Side-chain changes in a minibinder against the ribonuclease P protein component

The surface covered by the binder on its target, the ribonuclease P protein component from Flavobacteriales, ran from a helix across the face of a sheet to a lysine-rich loop. Structures and the effects of changes were alike obtained by computation, without experimental measurement.

Target sequence: MKLTFGKNEKLKSRKAFDELFSDGKTFVSHPIRFVYKIKPKADYNIRVGVSVGKKKFKYAVDRNLLKRRAKEAYRLNKLLLEPNENYSVDLVMIYTSTKHQPFEVIEQSVKTLLEKLNEAIQTKKD

Starting binder, 90 residues: MGELFKRLKKLNMKDVDAFDNLFFSVVDAFQNAKSDEELNEIQKLAVKFMKKILKYRGKKPKLGKLKKATKKNVAKWIRFLAREYEAYMN

Modelled complex:
């Protein structure tokens, strides 16, 4: 089982981030929000970014901890996303709470959202 | 839509959760818009939201003329708003 973000799994483009908010969709399960866009198949399956706002967590150590927890939750559960030959996905996970939540709470939210995302990918009609 | 305008008017810019939730309510309204009337109202809302963010940051809003509220034109306003959202949050 792959437990890492591969190079091609990182969402790095500013343009891709901007398009997620105007063209994409969102699911929320506190303390995580998914913002995602399902796209015609490209040379990747999924690209993932994580956001923790400075307005919610002033100190970088706190933001980095929460980003790491969200990334870990994704890595451990990303197999909930079944392969799809028709679509690629751009995804940003946003931490929505102003409080530190334990890993178990974050993981349950990510699992729930991955199940919803997988259903959206697999039931998308051409 | 009246609810979202009321929430914007009442928004305390220091209330980060209220700001965050309102931004995504605007994004959701745009993604679910079905009519030209809805698109027009969402454009007005996005512009007012941008003006409030810019004023809070000590800037005078210098926004261009509003074009017809097509899905494409409103998407541009949503992208501008998203950039201001990210600047506010980060």
């Amino acid at each position: 089982m792959k437990l890492t973000f591969g190079k091609n799994e990182k969402l790095k483009s500013r343009k891709a981030f901007d398009e997620l908010f105007s063209d994409g969709k969102t699911f929320v399960s506190h303390p995580i929000r998914f913002v995602y866009k399902i796209k015609p198949k490209a040379d990747y399956n999924i690209r993932v970014g994580v956001s923790v706002g400075k307005k919610k967590f002033k100190y970088a150590v706190d933001r980095n901890l929460l980003k790491r927890r969200a990334k870990e939750a994704y890595r451990l559960n990303k197999l909930l996303l079944e392969p799809n030959e028709n679509y690629s996905v751009d995804l940003v996970m946003i931490y929505t709470s102003t409080k530190h939540q334990p890993f178990e709470v974050i993981e349950q939210s990510v699992k729930t959202l991955l199940e919803k995302l997988n259903e959206a990918i697999q039931t998308k009609k051409d | 839509m009246g609810e979202l305008f009321k929430r914007l008017k009442k928004l305390n810019m220091k209330d980060v959760d209220a700001f965050d939730n309102l931004f995504f309510s605007v994004v959701d309204a745009f993604q679910n818009a079905k009519s030209d009337e809805e698109l027009n109202e969402i454009q007005k809302l996005a512009v007012k939201f941008m003006k409030k963010i810019l004023k809070y940051r000590g800037k005078k809003p210098k926004l261009g003329k509003l074009k017809k509220a097509t899905k494409k034109n409103v998407a541009k306003w949503i992208r501008f708003l998203a950039r201001e959202y990210e600047a506010y949050m980060n």

The target's helix presented R14, D18, F21, S22 and D23, its sheet R33, V35 and I94, and its loop K54, K55 and K56. The binder met this surface with helices 2 and 4. Each mutant was made from, and compared with, the best design so far, termed the incumbent. All changes were to binder residues.

1. F23W and F30L altered two phenylalanines of helix 2 that rested on target F21 and S22, respectively. Predicted affinity fell, and the starting design remained the incumbent. The mutant could not be placed reliably on the target, so the contacts offered no explanation.

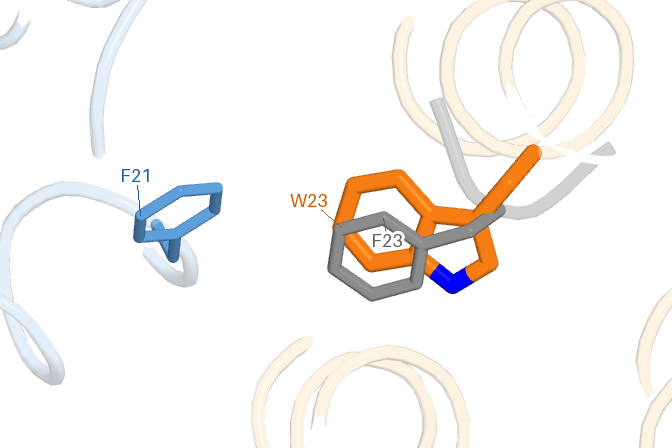
F23W beside target F21, with the old side chain in gray, the new one in orange and the target in blue. The close-ups each come from a single predicted structure, whose polar contacts are dashed; the discussion ignores those that don't recur across predictions.

2. A75R and I78R were made in helix 4, where A75 only grazed target S22 and I78 lay against target F21 and S22. The modelled interface improved, and both changes were carried forward. R75 formed a salt bridge with target D23, while R78 hydrogen-bonded to the backbone of target F21, S22 and G24. The end of a helix exposes carbonyl oxygens, which, together with the nearby acid, probably made this site receptive to arginine.

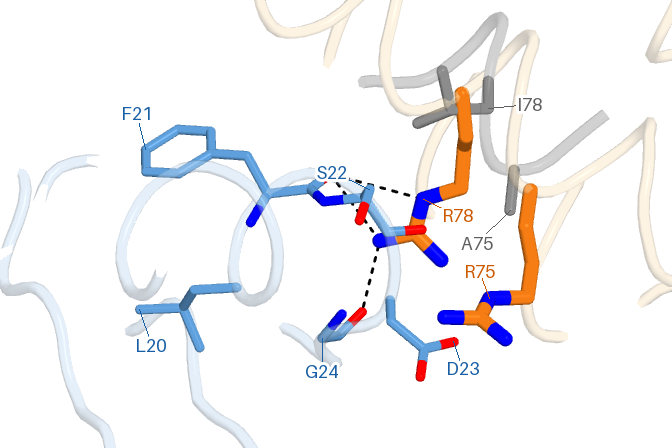
A75R and I78R with target residues L20 to G24.

3. D20Q replaced an aspartate salt-bridged to target K56, and F24I a ring seated on target R33, V35 and I94, both in helix 2. The modelled interaction became much weaker. No dependable pose emerged, and the loss of either the charge or the ring could have been responsible.

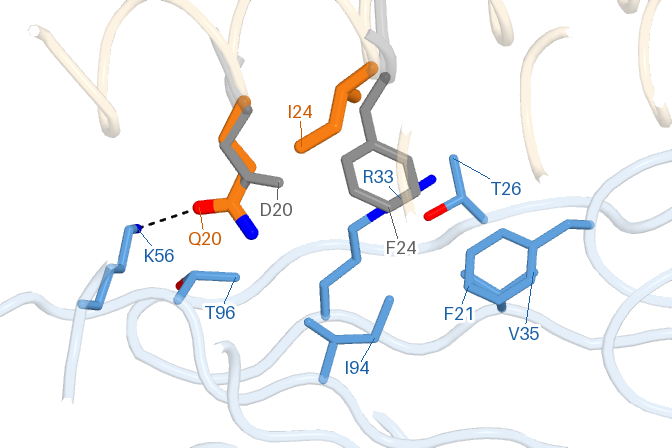
D20Q and F24I with target residues including R33, V35, K56 and I94.

4. F24I was next made alone, exchanging the ring on target R33, V35 and I94 for a branched aliphatic group. Predicted affinity was far lower. Of those partners, isoleucine retained only R33. It was presumably too short to cover the hydrophobic patch on the sheet, and new salt bridges elsewhere did not compensate.

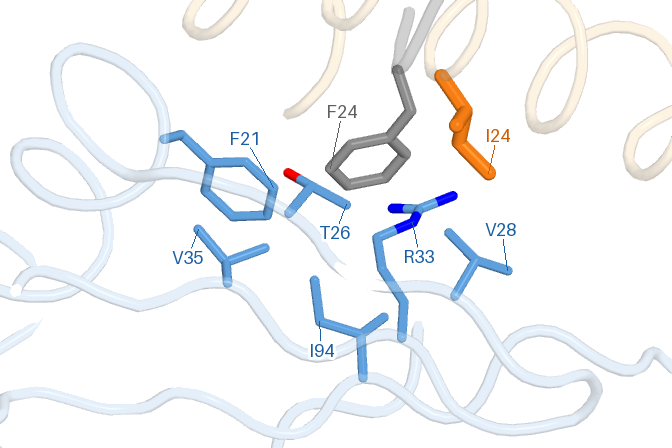
F24I with target residues including F21, R33, V35 and I94.

5. F23W enlarged the side chain touching target F21, while F24D put an acid in place of the ring on target R33, V35 and I94. The pair was predicted to be damaging. W23 lay against target R33, and D24 formed a salt bridge with the same arginine but left V35 and I94. The charge pairing may have partly offset the lost hydrophobic packing.

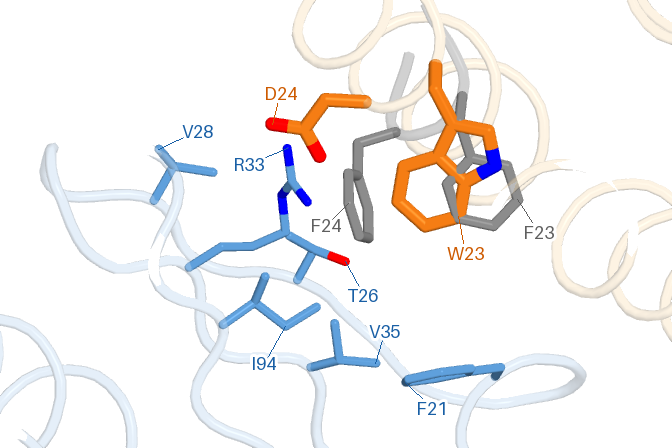
F23W and F24D near target F21, R33, V35 and I94.

6. R78I reverted the arginine bonded to the backbone of target F21, S22 and G24, and A82K replaced a helix 4 alanine touching target F21. The modelled interface deteriorated sharply, with no trustworthy placement of the binder. Isoleucine's lack of side-chain hydrogen bonds and a charge beside the target's ring were both plausible causes.

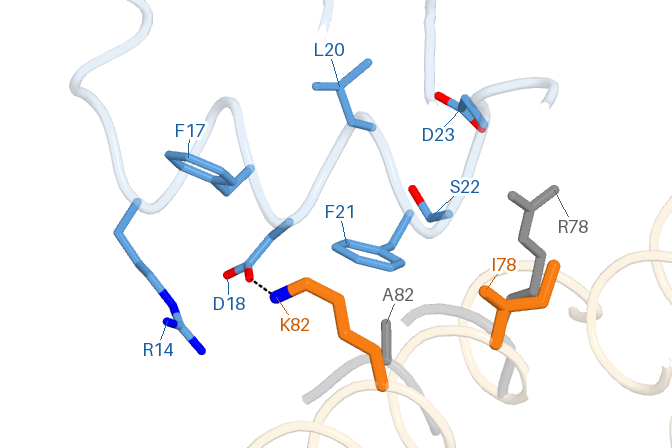
R78I and A82K with target residues including D18, F21 and S22.

7. D20A removed the carboxylate paired with target K56, and F24L substituted leucine for the ring on target R33, V35 and I94. Predicted affinity fell steeply. The pose was uncertain, although the result resembled that of mutant 3, which lacked the same acid and ring.

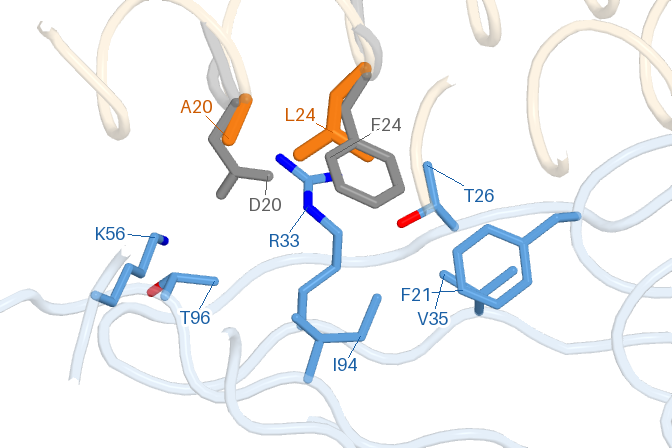
D20A and F24L, superimposed on the incumbent's pose, near target R33, V35, K56 and I94.

8. A82F placed an aromatic ring where a methyl group had met target F21. The modelled interaction got stronger, and this mutant became the incumbent. F82 kept the same partner, and no contacts were gained elsewhere, suggesting that the larger side chain simply buried target F21 more fully.

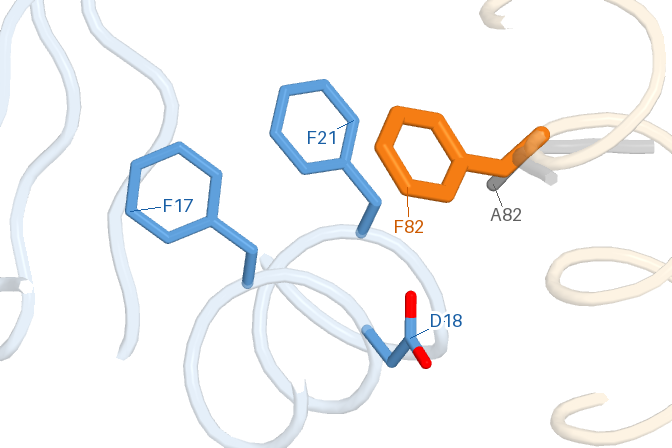
A82F with target F17, D18 and F21.

9. F24H altered the ring that now touched target F21, R33 and I94, while R78A truncated the arginine at the end of the target helix. The combination was predicted to be highly damaging. No reliable complex was obtained, perhaps because hydrophobic packing and backbone hydrogen bonding were disturbed at once.

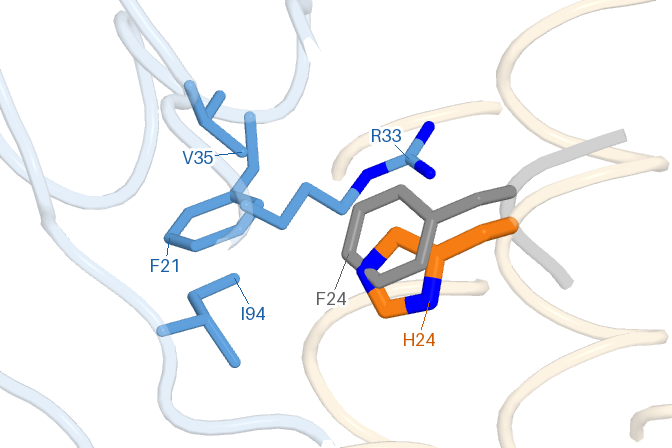
F24H with target F21, R33, V35 and I94.

10. F24I, at the ring contacting target F21, R33 and I94, was combined with M89E at the end of helix 4. M89 had lain against target G53 and K56, its backbone hydrogen-bonded to that of target K54 and K55. Predicted affinity was much lower, and the pose was unresolved. Since F24I alone had already been costly, the effect of the glutamate could not be judged.

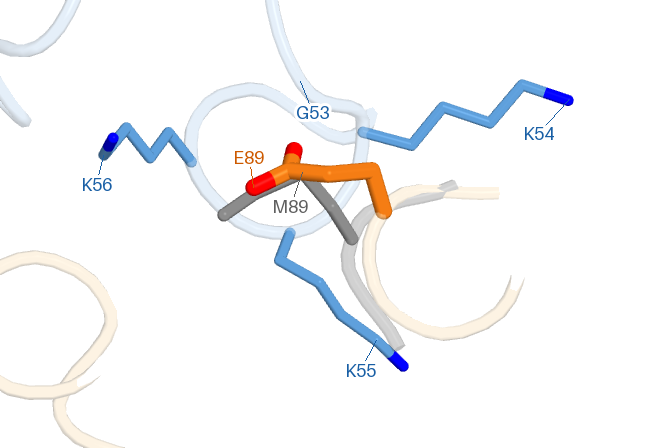
M89E beside target residues G53 to K56.

11. D17E and D20E lengthened two acids of helix 2: D17 scarcely reached target K56, T96 and T98, whereas D20 was salt-bridged to K56. Predicted affinity rose, and both glutamates entered the incumbent. E17 settled against target S97 and T98, hydrogen-bonding to the latter's backbone and side chain, and E20 preserved the salt bridge. Extra reach was the likely benefit, though neither change was tested alone.

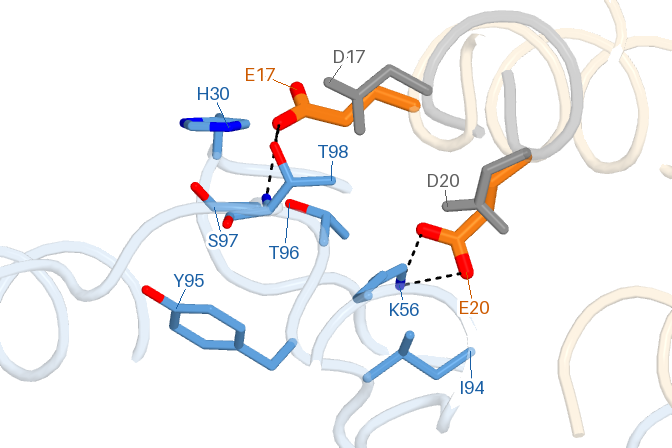
D17E and D20E with target residues including K56, T96, S97 and T98.

12. Y56Q changed a helix 3 tyrosine that brushed target K55, and R78Q the arginine bonded to the backbone of target F21, S22 and G24. The modelled interface deteriorated. Q56 made no lasting target contact, and Q78 engaged only target S22. The shorter, neutral amide probably could not span the helix end, although the loss of the tyrosine may also have mattered.

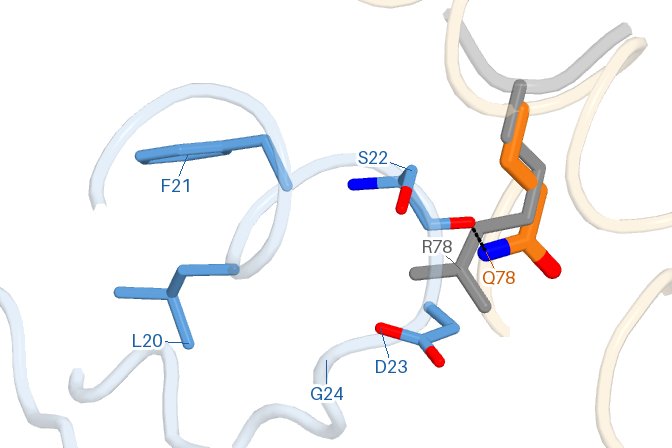
R78Q beside target residues L20 to G24.

13. R78Y replaced the same backbone-binding arginine, and R79K its neighbour, which hydrogen-bonded to target S22. This mutant had a weaker modelled interaction. Y78 merely leaned on target S22 and K79 hardly reached it, so the loss of hydrogen bonds from both positions was a likely cause.

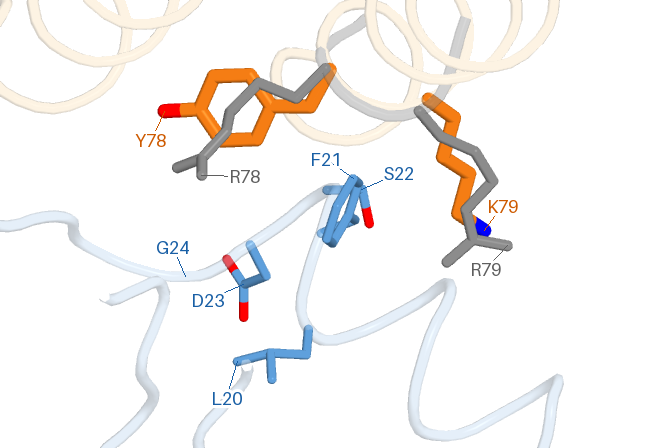
R78Y and R79K with target residues L20 to G24.

14. E20V removed the acid paired with target K56, and F82A reverted the ring on target F21. A large fall in predicted affinity followed. The binder shifted, bringing V20 against target R33 and T96 and A82 against target F21 and S22, while binder E17 lost its hold on target S97 and T98. The two replaced side chains may together have kept the helices in register.

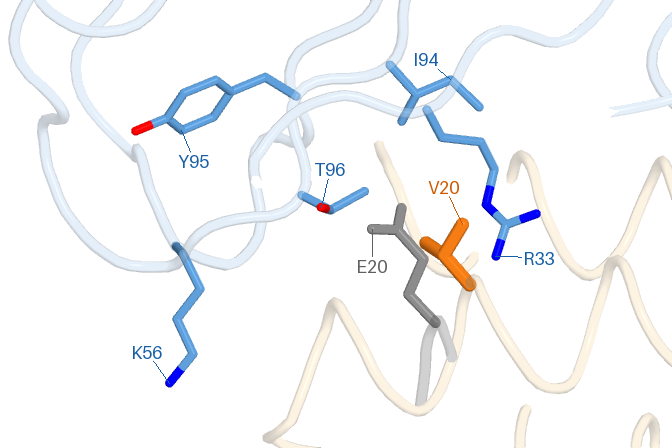
E20V with target residues including R33, K56 and T96.

15. F24W enlarged the ring lying on target F21, R33, V35 and I94. Predicted affinity was lower. Tryptophan kept all these partners, so its own contacts did not explain the result. Binder E17 and M89 lost their packing against target S97 and G53, respectively, hinting that the extra bulk altered how the binder sat.

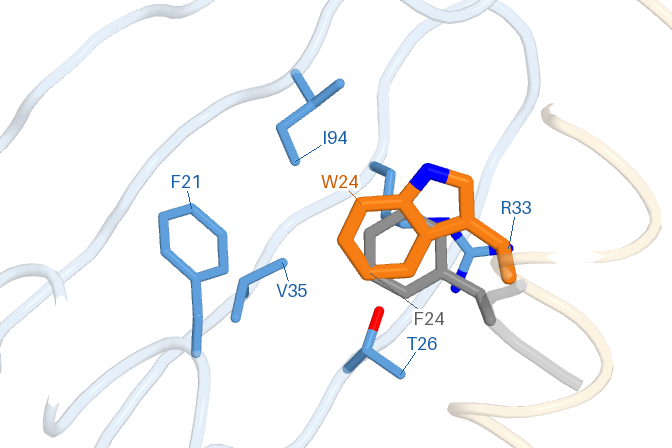
F24W with target F21, T26, R33, V35 and I94.

16. R78D reversed the charge of the residue that bonded to the target backbone and lay along target S22 and D23. The modelled interface deteriorated greatly. Aspartate touched only target S22 and made no hydrogen bonds to the target. A short carboxylate was presumably ill suited to the carbonyl oxygens and acid at this helix end.

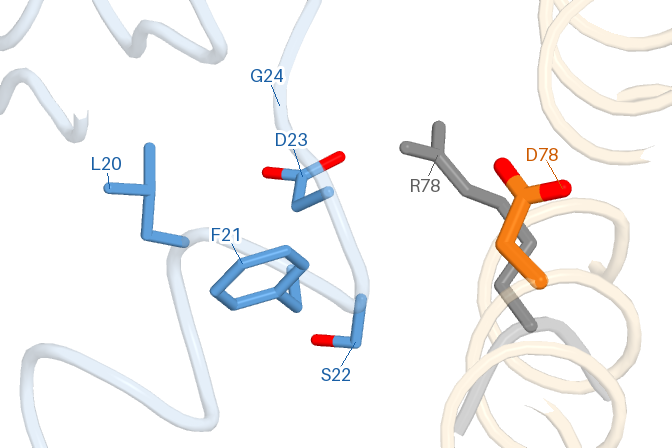
R78D near target residues L20 to G24.

17. R79N shortened the side chain hydrogen-bonded to target S22, and M89Y replaced the methionine lying along target G53 to K56. Together they were predicted to be severely damaging. N79 made only marginal contact with target S22. Y89 kept the backbone bond to target K54 but lost that to K55, and binder N90 released the K54 backbone. Either site could have contributed.

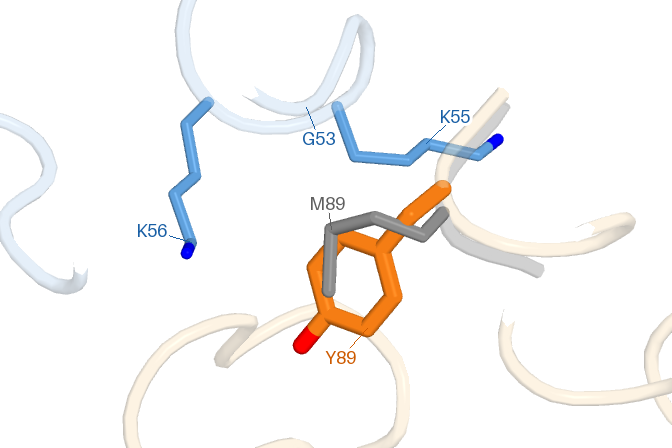
M89Y with target G53, K55 and K56.

18. E17D shortened the glutamate contacting target S97 and T98, while E86Q neutralised a helix 4 acid salt-bridged to target R14 but close to target D18. The modelled interaction weakened. D17 only skimmed the target, and Q86 had no steady partner on it. Any relief of repulsion from target D18 was apparently outweighed by the lost polar contacts.

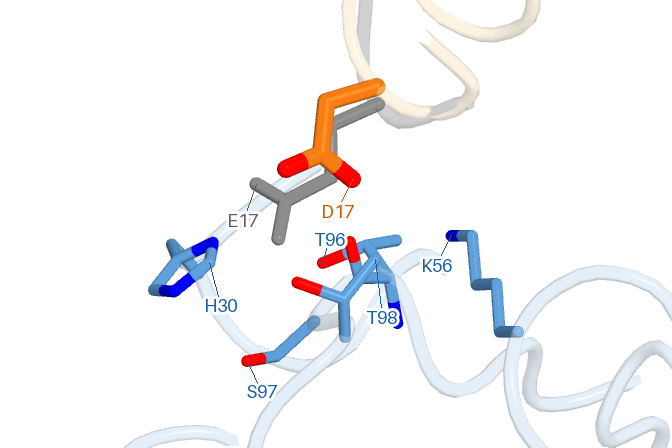
E17D with target H30, K56, T96, S97 and T98.

19. M89W alone replaced the methionine that touched target G53 and K56 and paired through its backbone with target K54 and K55. Predicted affinity fell markedly. Tryptophan lay against target G53, K55 and K56, but the backbone pairing disappeared, as did the bond from binder N90 to target K54. As with tyrosine, a bulky ring probably hindered the close approach of the two backbones.

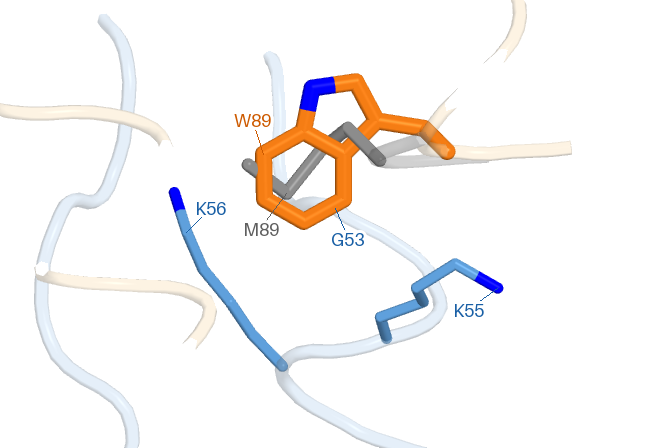
M89W beside target G53, K55 and K56.

The best design overall was mutant 11, carrying D17E, D20E, A75R, I78R and A82F. Its interface was modelled with confidence, and its predicted affinity was far higher than that of the starting design.

Final binder sequence: MGELFKRLKKLNMKDVEAFENLFFSVVDAFQNAKSDEELNEIQKLAVKFMKKILKYRGKKPKLGKLKKATKKNVRKWRRFLFREYEAYMN

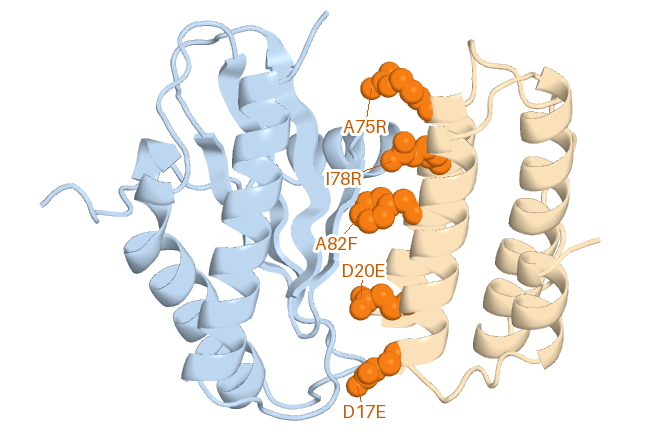
The final complex, with the target in pale blue, the binder in pale orange and side chains differing from the start as orange spheres.

The predictions favored a hydrophobic centre with polar contacts on either side. At the centre, binder F24 covered target F21, R33, V35 and I94, where it was preferred to both isoleucine and tryptophan, and binder F82 met target F21. At the end of the target helix, they favored arginine at binder position 78 to engage the backbone, accompanied by R75 and R79, with binder E86 reaching target R14. Towards the loops, they favored glutamates at binder positions 17 and 20, facing target T98 and K56, and a flexible methionine at 89 that permitted backbone pairing. The preferences at 17, 20, 75, 79 and 86 rested on combined changes and were less certain. The predictions argued against replacing the binder's F24, placing shorter, neutral or acidic residues at 78, removing the acid at 20, or introducing a bulky aromatic residue at 89.